Antibody Fv variants against a fungal GIY-YIG endonuclease

The starting design was a 232-residue antibody Fv that sat against a GIY-YIG endonuclease from Orbiliaceae, mainly through its three VH loops. All structures and binding changes described here came from a computational assessment of predicted interfaces, and none was measured.

Target, possibly a single domain of the protein: MPRAKKPTVDKLVATEVPTGRTDSAIIITLSKEELQKYIDREKTYFFRINPWNQNVTKVWLYIKDPIKCITHVAVVGPLKARGDLGPLGRSNAAFNSGILNNGRHKFKAAYEVTSILKLAREMEFMHIIENRYSKPTANGNVYADKMMSDELEEVPLQIIF

Starting design: VH: QLQLQESGPGLVKPSETLTLTCTVSGGSISSGEAYWVWIRQPPGKGLEWIGHISYEGVSNYNPSLKSRVTVSVDTSKNQFSLKLNSVAATDTALYYCARGNLSSPKRAIDIWGQGTLVTVSS VL: QSALTQPASVSGSPGQSITISCTGTSSDIGNYDYVSWYQQHPGKAPELMIYKVSNRPSGVSDRFSGSKSGNTASLTISGLQAEDEADYYCSSTNVLSQQVFGGGTKLTVL

Modelled complex:
């Protein structure tokens, strides 16, 4: 067998939703440069080691230093496993094959970014800490605290695309 | 006690621009919990969302109207406005301004103006 | 883009219960809980009856209730009264924060 068996979405294990957090909204961390690549449509997929809960509809984007704010939200498509992406582009090919630069491609899940919207009022890291909300992490699928999610949903959103 | 009143012309000629203004009284348009909405209703037909705007100027529009519509806000006058370009007979409708709520009742239109009829006729 | 689908009319007798359906897609009703219902009497502006699928604003009778299943939301009016005769509109906020209305349902009280 020249390739490992293609996993199906049914066999991927989603990150568990902790008690007290919503199963419908997640926070992921990007650099400012990575965010710009999604805005420019240079990148079109979020690649994750593990999928998130199937009920997630919005992905809040925490932009790390020097910004340190949740500034945007992404709307995503359905979970894709290896082999499920379109054939064009190096990122899709690497994800589909499971091979990247002489090694195993660690990401098993992909989500197409179908829209990005900008918050009229950013949520700063200090506000997150002061309210004991779900803290952003560098690599994790962090489910939003229920109160945090309610507050984010009160902010007007400007469609970028 | 917050009240909304539409104002503007009742008759507009085809191909011209419709401009309507909504005056907010009994409260401030500068509310972080509100969004300011335009909705229309052709005679004998249903409601159609046109667009909305926050006091900061963040707007969103019905995709079918987006190329012709602008909603704006003037916080100093406690007003928001609708501009619809290149009107046709199909734009004849009762036009409502309204307040939507971002907090509670969340994402619902809880205050409506009485509506103003606009007829597009040559 | 797409309107929400409602029956054109429903009818009932005083004291009965009726249900008005509102069918959309996963991008509005299915995946989001921002469904609202409006009552409109002839010559009057609409009035909010239900928000966020099932919540009643202050002053709305508990005879009005809302629910959803999959891509379909429902408004139920129990103990039907003559003053319930009106047009009813559902609305949803979609994933892009855009509002979509149903076509409306005329309720006749017999």
């Amino acid at each position: 067998m020249p390739r490992a068996k293609k996993p199906t979405v049914d066999k991927l294990v989603a990150t568990e939703v902790p008690t007290g957090r919503t199963d419908s909204a997640i926070i992921i961390t990007l650099s400012k440069e990575e965010l710009q690549k999604y805005i420019d449509r240079e990148k079109t997929y979020f690649f994750r080691i593990n999928p998130w809960n199937q009920n997630v509809t919005k992905v809040w984007l925490y932009i790390k230093d020097p910004i340190k704010c949740i500034t945007h939200v992404a709307v995503v498509g359905p979970l894709k496993a290896r082999g499920d992406l379109g054939p064009l582009g190096r990122s899709n090919a690497a994800f589909n094959s499971g091979i990247l630069n002489n090694g195993r491609h660690k990401f098993k899940a992909a989500y197409e970014v179908t829209s990005i919207l900008k918050l009229a009022r950013e949520m700063e890291f200090m506000h997150i800490i002061e309210n004991r909300y779900s803290k952003p992490t560098a690599n994790g699928n962090v489910y939003a605290d229920k109160m945090m999610s309610d507050e984010l949903e009160e902010v007007p959103l400007q469609i970028i695309f | 006690q917050l009240q909304l009143q539409e104002s503007g012309p009742g008759l507009v000629k085809p191909s011209e621009t419709l401009t309507l203004t909504c005056t907010v009284s009994g409260g401030s348009i500068s509310s972080g919990e509100a969004y300011w909405v335009w909705i229309r209703q052709p005679p004998g037909k249903g409601l159609e969302w046109i667009g909305h705007i926050s006091y900061e100027g963040v707007s969103n529009y019905n995709p079918s109207l987006k190329s012709r519509v602008t909603v704006s806000v003037d916080t100093s006058k406690n007003q928001f406005s609708l501009k619809l370009n290149s009107v046709a007979a199909t734009d004849t409708a009762l036009y409502y301004c309204a307040r939507g709520n971002l907090s509670s009742p969340k994402r619902a239109i809880d205050i409506w103006g009485q509506g103003t009829l606009v007829t597009v006729s040559s | 883009q797409s309107a929400l689908t409602q029956p054109a009319s429903v009818s009932g007798s005083p004291g009965q219960s009726i249900t008005i359906s509102c069918t959309g897609t996963s991008s509005d009703i299915g995946n989001y809980d921002y469904v609202s219902w409006y009552q409109q009497h002839p010559g009057k502006a609409p009035e909010l009856m239900i928000y966020k699928v099932s919540n009643r604003p202050s002053g709305v009778s508990d005879r009005f209730s809302g629910s959803k299943s999959g891509n379909t939301a429902s408004l139920t009016i129990s103990g039907l009264q003559a003053e319930d005769e009106a047009d009813y509109y559902c609305s949803s906020t979609n994933v892009l924060s855009q509002q979509v209305f149903g076509g409306g349902t005329k309720l006749t009280v017999l």

Numbering runs sequentially along each chain and follows no antibody scheme. Binder residues are marked VH or VL, and unmarked residues are the target's.

At the centre of the site, VH Ser54, VH Val58 and VH Leu102 gathered around target Pro156. VH Glu56 formed a salt bridge with Arg121, which also hydrogen-bonded to the backbone of VH Gly32. CDR-H3 lay along an acidic helix, where VH Ser103 hydrogen-bonded to Glu154, VH Lys106 to the Asp150 backbone and VH Arg107 to the Glu153 backbone. VL Val95 rested against Val75.

1. With VH V58I and VL Y34K/S97N, predicted affinity declined from that of the starting design, which remained the current lead. VH Ile58 kept three of the valine's partners but lost Ala120, and VH Gly32 let go of Arg121. VL Lys34 paired with Glu153 but also approached the like-charged Lys58, while VL Asn97 only grazed the target. New hydrogen bonds to the Leu157 backbone evidently did not compensate.

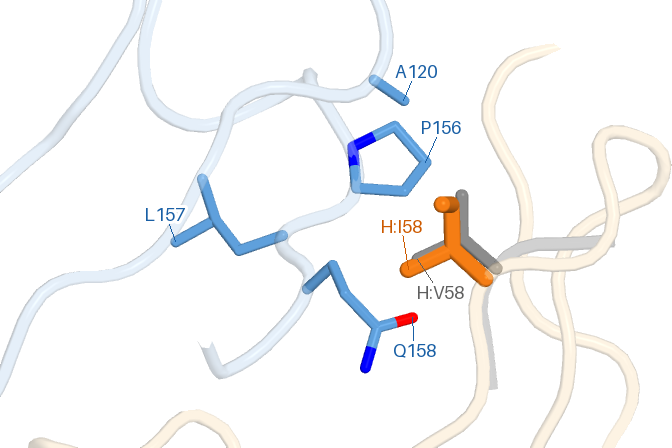
VH V58I beside target Ala120, Pro156, Leu157 and Gln158, with the old side chain gray, the new one orange and target residues blue. Here and below, any dashes link polar atoms that lie close in one sampled model; the text follows the consensus of the predictions, so the two can differ.

2. After VH Y35E and VL Y34K, the binder showed a predicted gain in affinity, and this variant became the current lead. Where VL Tyr34 in CDR-L1 had only brushed Glu153, the lysine formed salt bridges with both Asp23 and Glu153. VH Glu35 hardly reached Pro156, but VH Asn60 and VH Arg107 gained hydrogen bonds to the backbones of Leu157 and Val155, respectively. A positive charge between two acids plausibly helped, although neither substitution was tested alone.

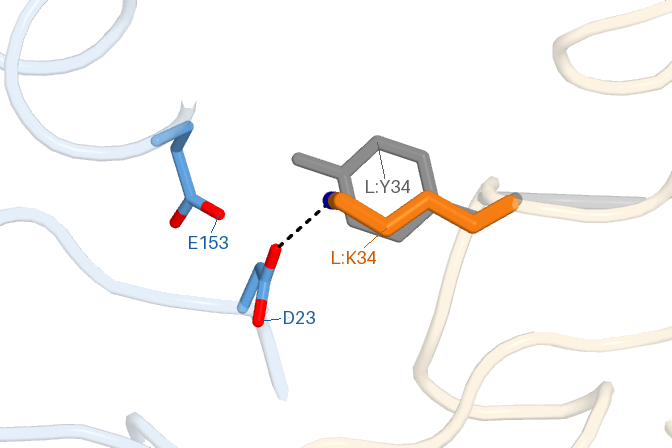
VL Y34K with target Asp23 and Glu153.

3. The combination of VH G32W/R107Y and VL Y32T was predicted to reduce affinity and was dropped. VH Trp32 kept the backbone hydrogen bond to Arg121 and added packing there. VH Tyr107, however, merely leaned on Glu153, without the arginine's bonds to the Glu153 and Val155 backbones, and VL Thr32 lost the tyrosine's contact with Asp23. These losses probably outweighed the added packing.

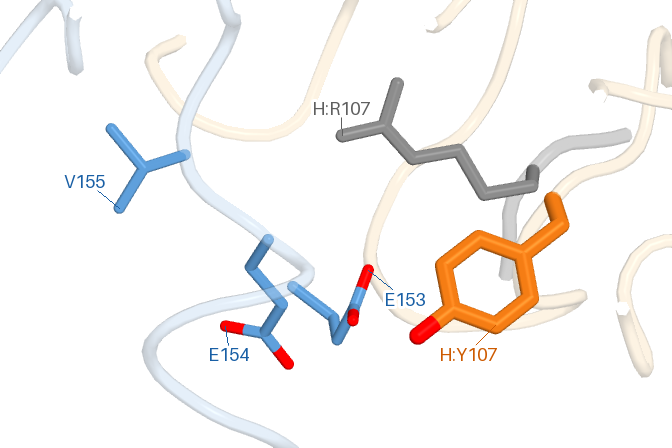
VH R107Y with target Glu153, Glu154 and Val155.

4. Relative to the current lead, VH V58I/K106L greatly weakened the modelled association. VH Ile58 retained only Gln158 from the valine's broad CDR-H2 footprint. VH Leu106 could replace neither the lysine's hydrogen bond to Asp150 nor its salt bridge with Glu154. Either substitution could have been responsible, but isoleucine had again made fewer contacts than valine, suggesting a poor fit for the extra carbon.

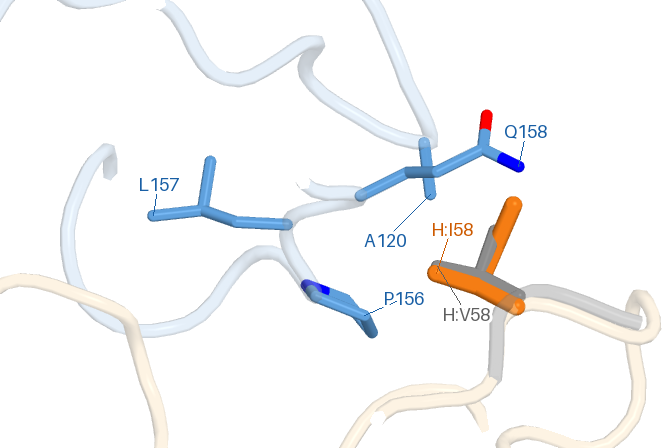
VH V58I with target Ala120, Pro156, Leu157 and Gln158.

5. VH N101D seemed to hurt predicted binding and was not kept. Neither side chain made a lasting target contact from this CDR-H3 position, so the effect was presumably indirect. VH Lys106 and VH Arg107 lost their hydrogen bonds to the Asp150 and Val155 backbones, perhaps because the added negative charge disturbed a loop facing an acidic surface.

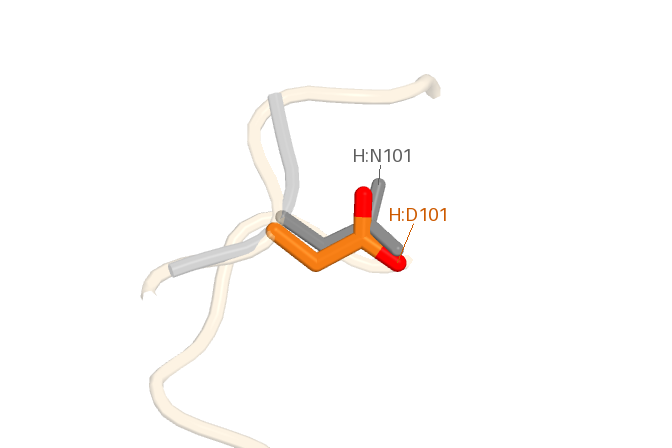
VH N101D, with no target residue near enough to be drawn.

6. Set against the current lead, VH P105G was computed to bind better and was carried forward. The proline had made no stable contact, whereas the glycine formed a main-chain hydrogen bond with the Asp150 backbone. Removing proline frees an amide and relaxes the chain, which may have let CDR-H3 settle against the helix. The VH Ser104 backbone bonded to Glu154, and VH Arg107 gained a salt bridge with Glu153. In exchange, VL Lys34 lost its bridge to Glu153 and VH Lys106 released Asp150, while VH Glu33 came close to the like-charged Glu154.

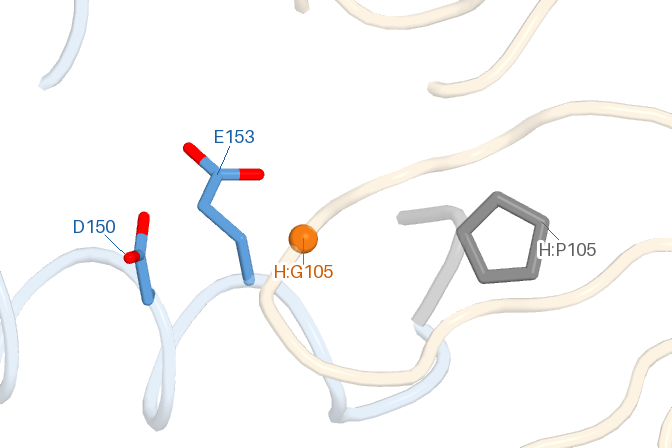
VH P105G with target Asp150 and Glu153, the old binder superimposed on the new pose.

7. With VH S54T/N101S and VL S97Q, predicted affinity fell far below that of the current lead. The local contacts did little to explain this: VH Thr54 still met Pro156, VH Ser101 stayed off the target, and VL Gln97 gained packing against Leu157. The cost may have lain elsewhere, as VH Val58 left Leu157, VH Gly105 lost its bond to Asp150, and VH Arg107 lost its salt bridge.

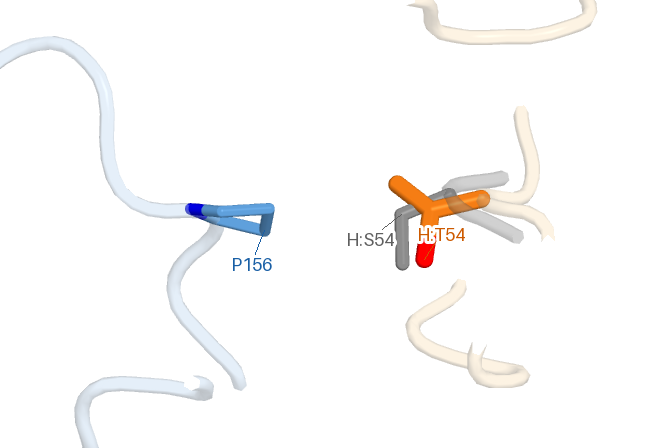
VH S54T with target Pro156.

8. After VH G105N, the binder showed a large loss in expected affinity. The asparagine hydrogen-bonded to Asp150 and touched Glu153, but the glycine's backbone-to-backbone bond was gone. So were the VH Arg107 salt bridge, the VH Val58 contact with Pro156 and a hydrogen bond from VL Tyr32 to Lys58. This suggested that glycine's small size or conformational freedom mattered, beyond simply having a free amide.

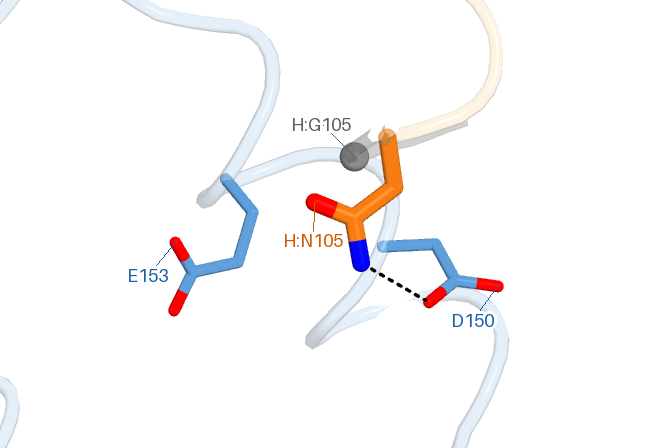
VH G105N with target Asp150 and Glu153.

9. VH L102I was affinity-reducing in the prediction. Isoleucine lay against Glu154 and Pro156 just as leucine had, yet the VH Gly105 bond to Asp150 and the VH Arg107 salt bridge both disappeared. Branching closer to the backbone may have nudged the rest of CDR-H3 out of position.

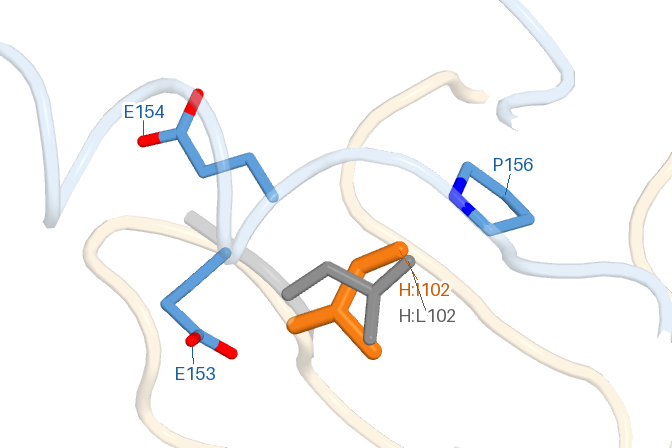
VH L102I with target Glu153, Glu154 and Pro156.

10. Compared with the current lead, VH G32D and VL K34G sharply weakened the predicted association. The variant could not be placed reliably, so its contacts offered no explanation. In the lead, the VH Gly32 backbone had bonded to Arg121 and VL Lys34 had rested on Glu153. Both substitutions made the binder more negative, which may have suited this largely acidic site poorly.

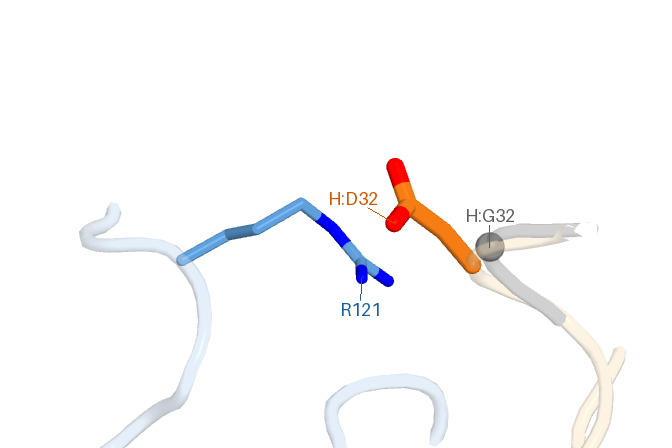
VH G32D with target Arg121, the variant superimposed on the earlier design's pose.

11. VH E33D appeared neutral for modelled binding, and the current lead stood. The CDR-H1 glutamate had sat near the like-charged Glu154, which the shorter aspartate scarcely reached. Any relief from repulsion may have been offset by loss of the VH Gly105 bond to Asp150.

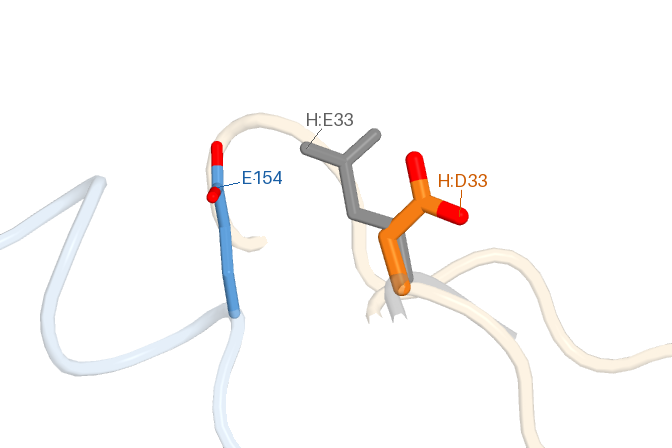
VH E33D with target Glu154.

12. Against the current lead, VH E33Y/S59T with VL S27Y came out better in predicted affinity and took its place. VH Tyr33 packed against Glu154, replacing an acid-to-acid approach. VL Tyr27 reached a patch the serine had not, lying against Thr57 and hydrogen-bonding to the Val76 backbone. The pose shifted and VL Asn31 also met Thr57, while VH Thr59 made no lasting contact. The tyrosines seemed the likeliest contributors, but their effects were not separated.

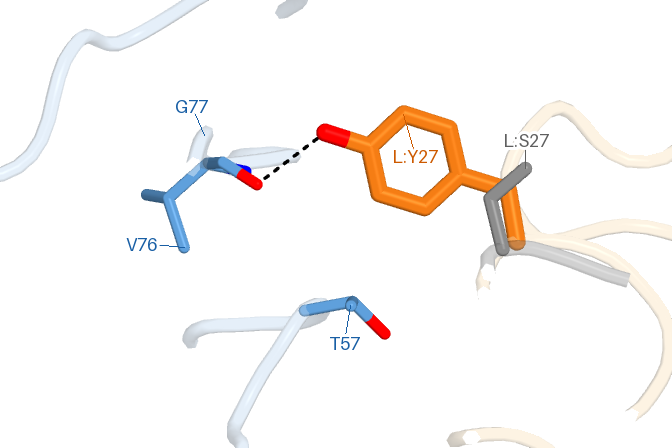
VL S27Y with target Thr57, Val76 and Gly77, the old binder superimposed on the new pose.

13. With VH N60F/R107Y and VL N31S, predicted affinity dropped steeply from the current lead. No trustworthy pose emerged, leaving only the old contacts to interpret. VH Asn60 had bonded to the Leu157 backbone, and VL Asn31 had touched Asn55 and Thr57. VH Arg107 had held the Glu153 and Val155 backbones as well as the Glu153 carboxylate. Aromatic rings were unlikely to reproduce that polar network.

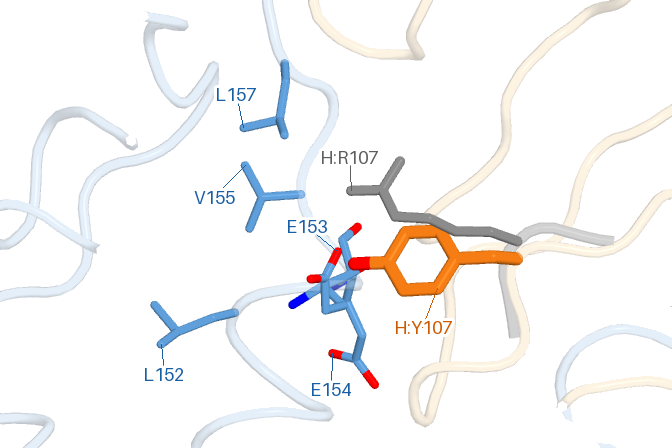
VH R107Y with target Leu152, Glu153, Glu154, Val155 and Leu157, the variant superimposed on the earlier design's pose.

14. After VH K106M, computed affinity was about level with the current lead, which was retained. The lysine had engaged the acidic helix in earlier designs, but by this stage it had no persistent partner, and methionine found none either. There was apparently little left to lose at this position.

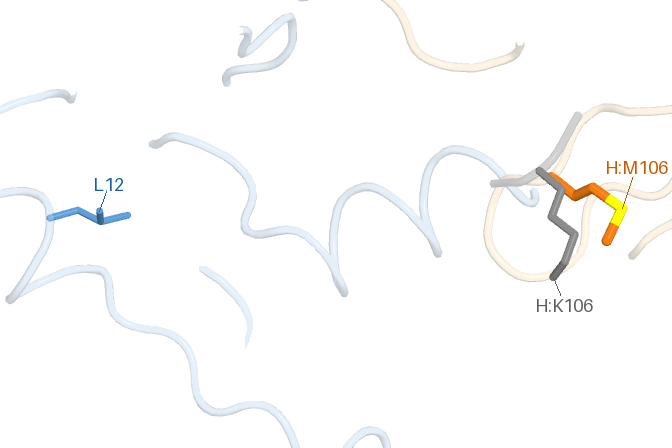
VH K106M with target Leu12.

15. The pairing of VH R107W and VL N31D was predicted to reduce affinity severely. Tryptophan kept none of the arginine's contacts, and VL Asp31 only skimmed Thr57, where the asparagine had packed against both it and Asn55. The pose moved, taking VL Tyr27 off Thr57 and Val76 and VH Val58 off Pro156. Losing the arginine's anchorage may have driven that movement, though the VL substitution could have contributed.

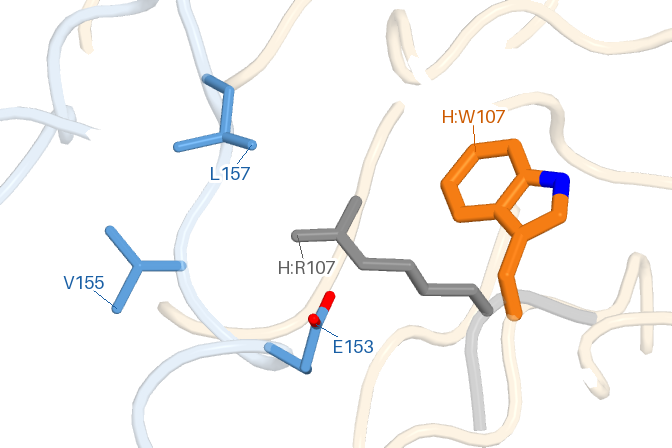
VH R107W with target Glu153, Val155 and Leu157.

16. Relative to the current lead, VH R99Q/R107N with VL D33E greatly weakened the computed association. VH Asn107 was polar but apparently too short, making only glancing contact with Glu153, and VL Tyr32 lost its hydrogen bonds to Lys58 and Glu153. VH position 99 had no stable target contact before or after. VL Glu33 avoided the aspartate's approach to Asp23 and VL Lys34 regained its bridge to Glu153, but these gains were evidently insufficient.

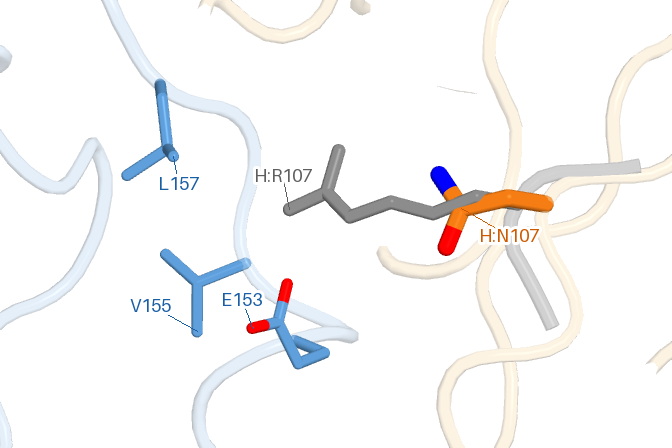
VH R107N with target Glu153, Val155 and Leu157.

The best design overall was variant 12, which carried VH E33Y/Y35E/S59T/P105G and VL S27Y/Y34K. It was predicted to bind far better than the start, with a confidently modelled interface.

Final design: VH: QLQLQESGPGLVKPSETLTLTCTVSGGSISSGYAEWVWIRQPPGKGLEWIGHISYEGVTNYNPSLKSRVTVSVDTSKNQFSLKLNSVAATDTALYYCARGNLSSGKRAIDIWGQGTLVTVSS VL: QSALTQPASVSGSPGQSITISCTGTSYDIGNYDKVSWYQQHPGKAPELMIYKVSNRPSGVSDRFSGSKSGNTASLTISGLQAEDEADYYCSSTNVLSQQVFGGGTKLTVL

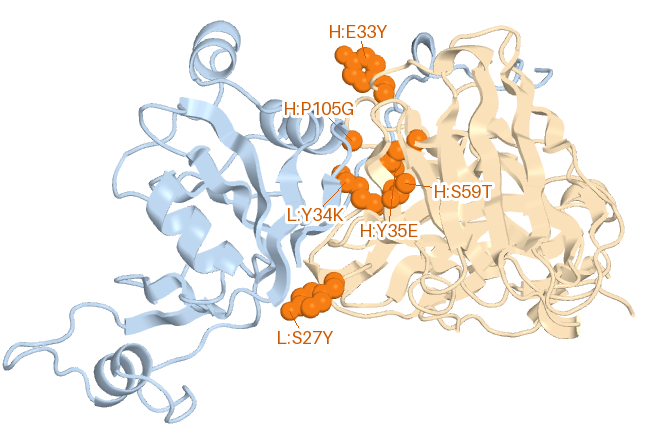
The whole final complex, with the target pale blue, the binder pale orange and side chains that differ from the start as orange spheres.

Taken together, the predictions favored a binder that gripped target Asp150 through Gln158 by both backbone and side chains. Arginine at VH 107 offered the reach, charge and hydrogen-bond donors for Glu153 and Val155. Every variant replacing it fared worse, though each carried other substitutions too. The clearest single preferences were glycine at VH 105, over proline or asparagine, and leucine at VH 102, over isoleucine. Compact VH Ser54 and VH Val58 completed the packing around Pro156, VH Asn60 bonded to the Leu157 backbone, and VH Gly32 and the acidic VH Glu56 held Arg121.

Around that core, the favored combinations placed tyrosine at VH 33 against Glu154, tyrosine at VL 27 against Thr57, and lysine at VL 34 beside Glu153. VL Asn31 and VL Tyr32 added contacts from CDR-L1, while nonpolar VL Val95 and VL Leu96 covered Val75. VH 106 tolerated methionine once it had disengaged. The predictions argued against extra negative charge in CDR-H3, aromatic or short replacements for VH Arg107, and even conservative changes in shape around Pro156.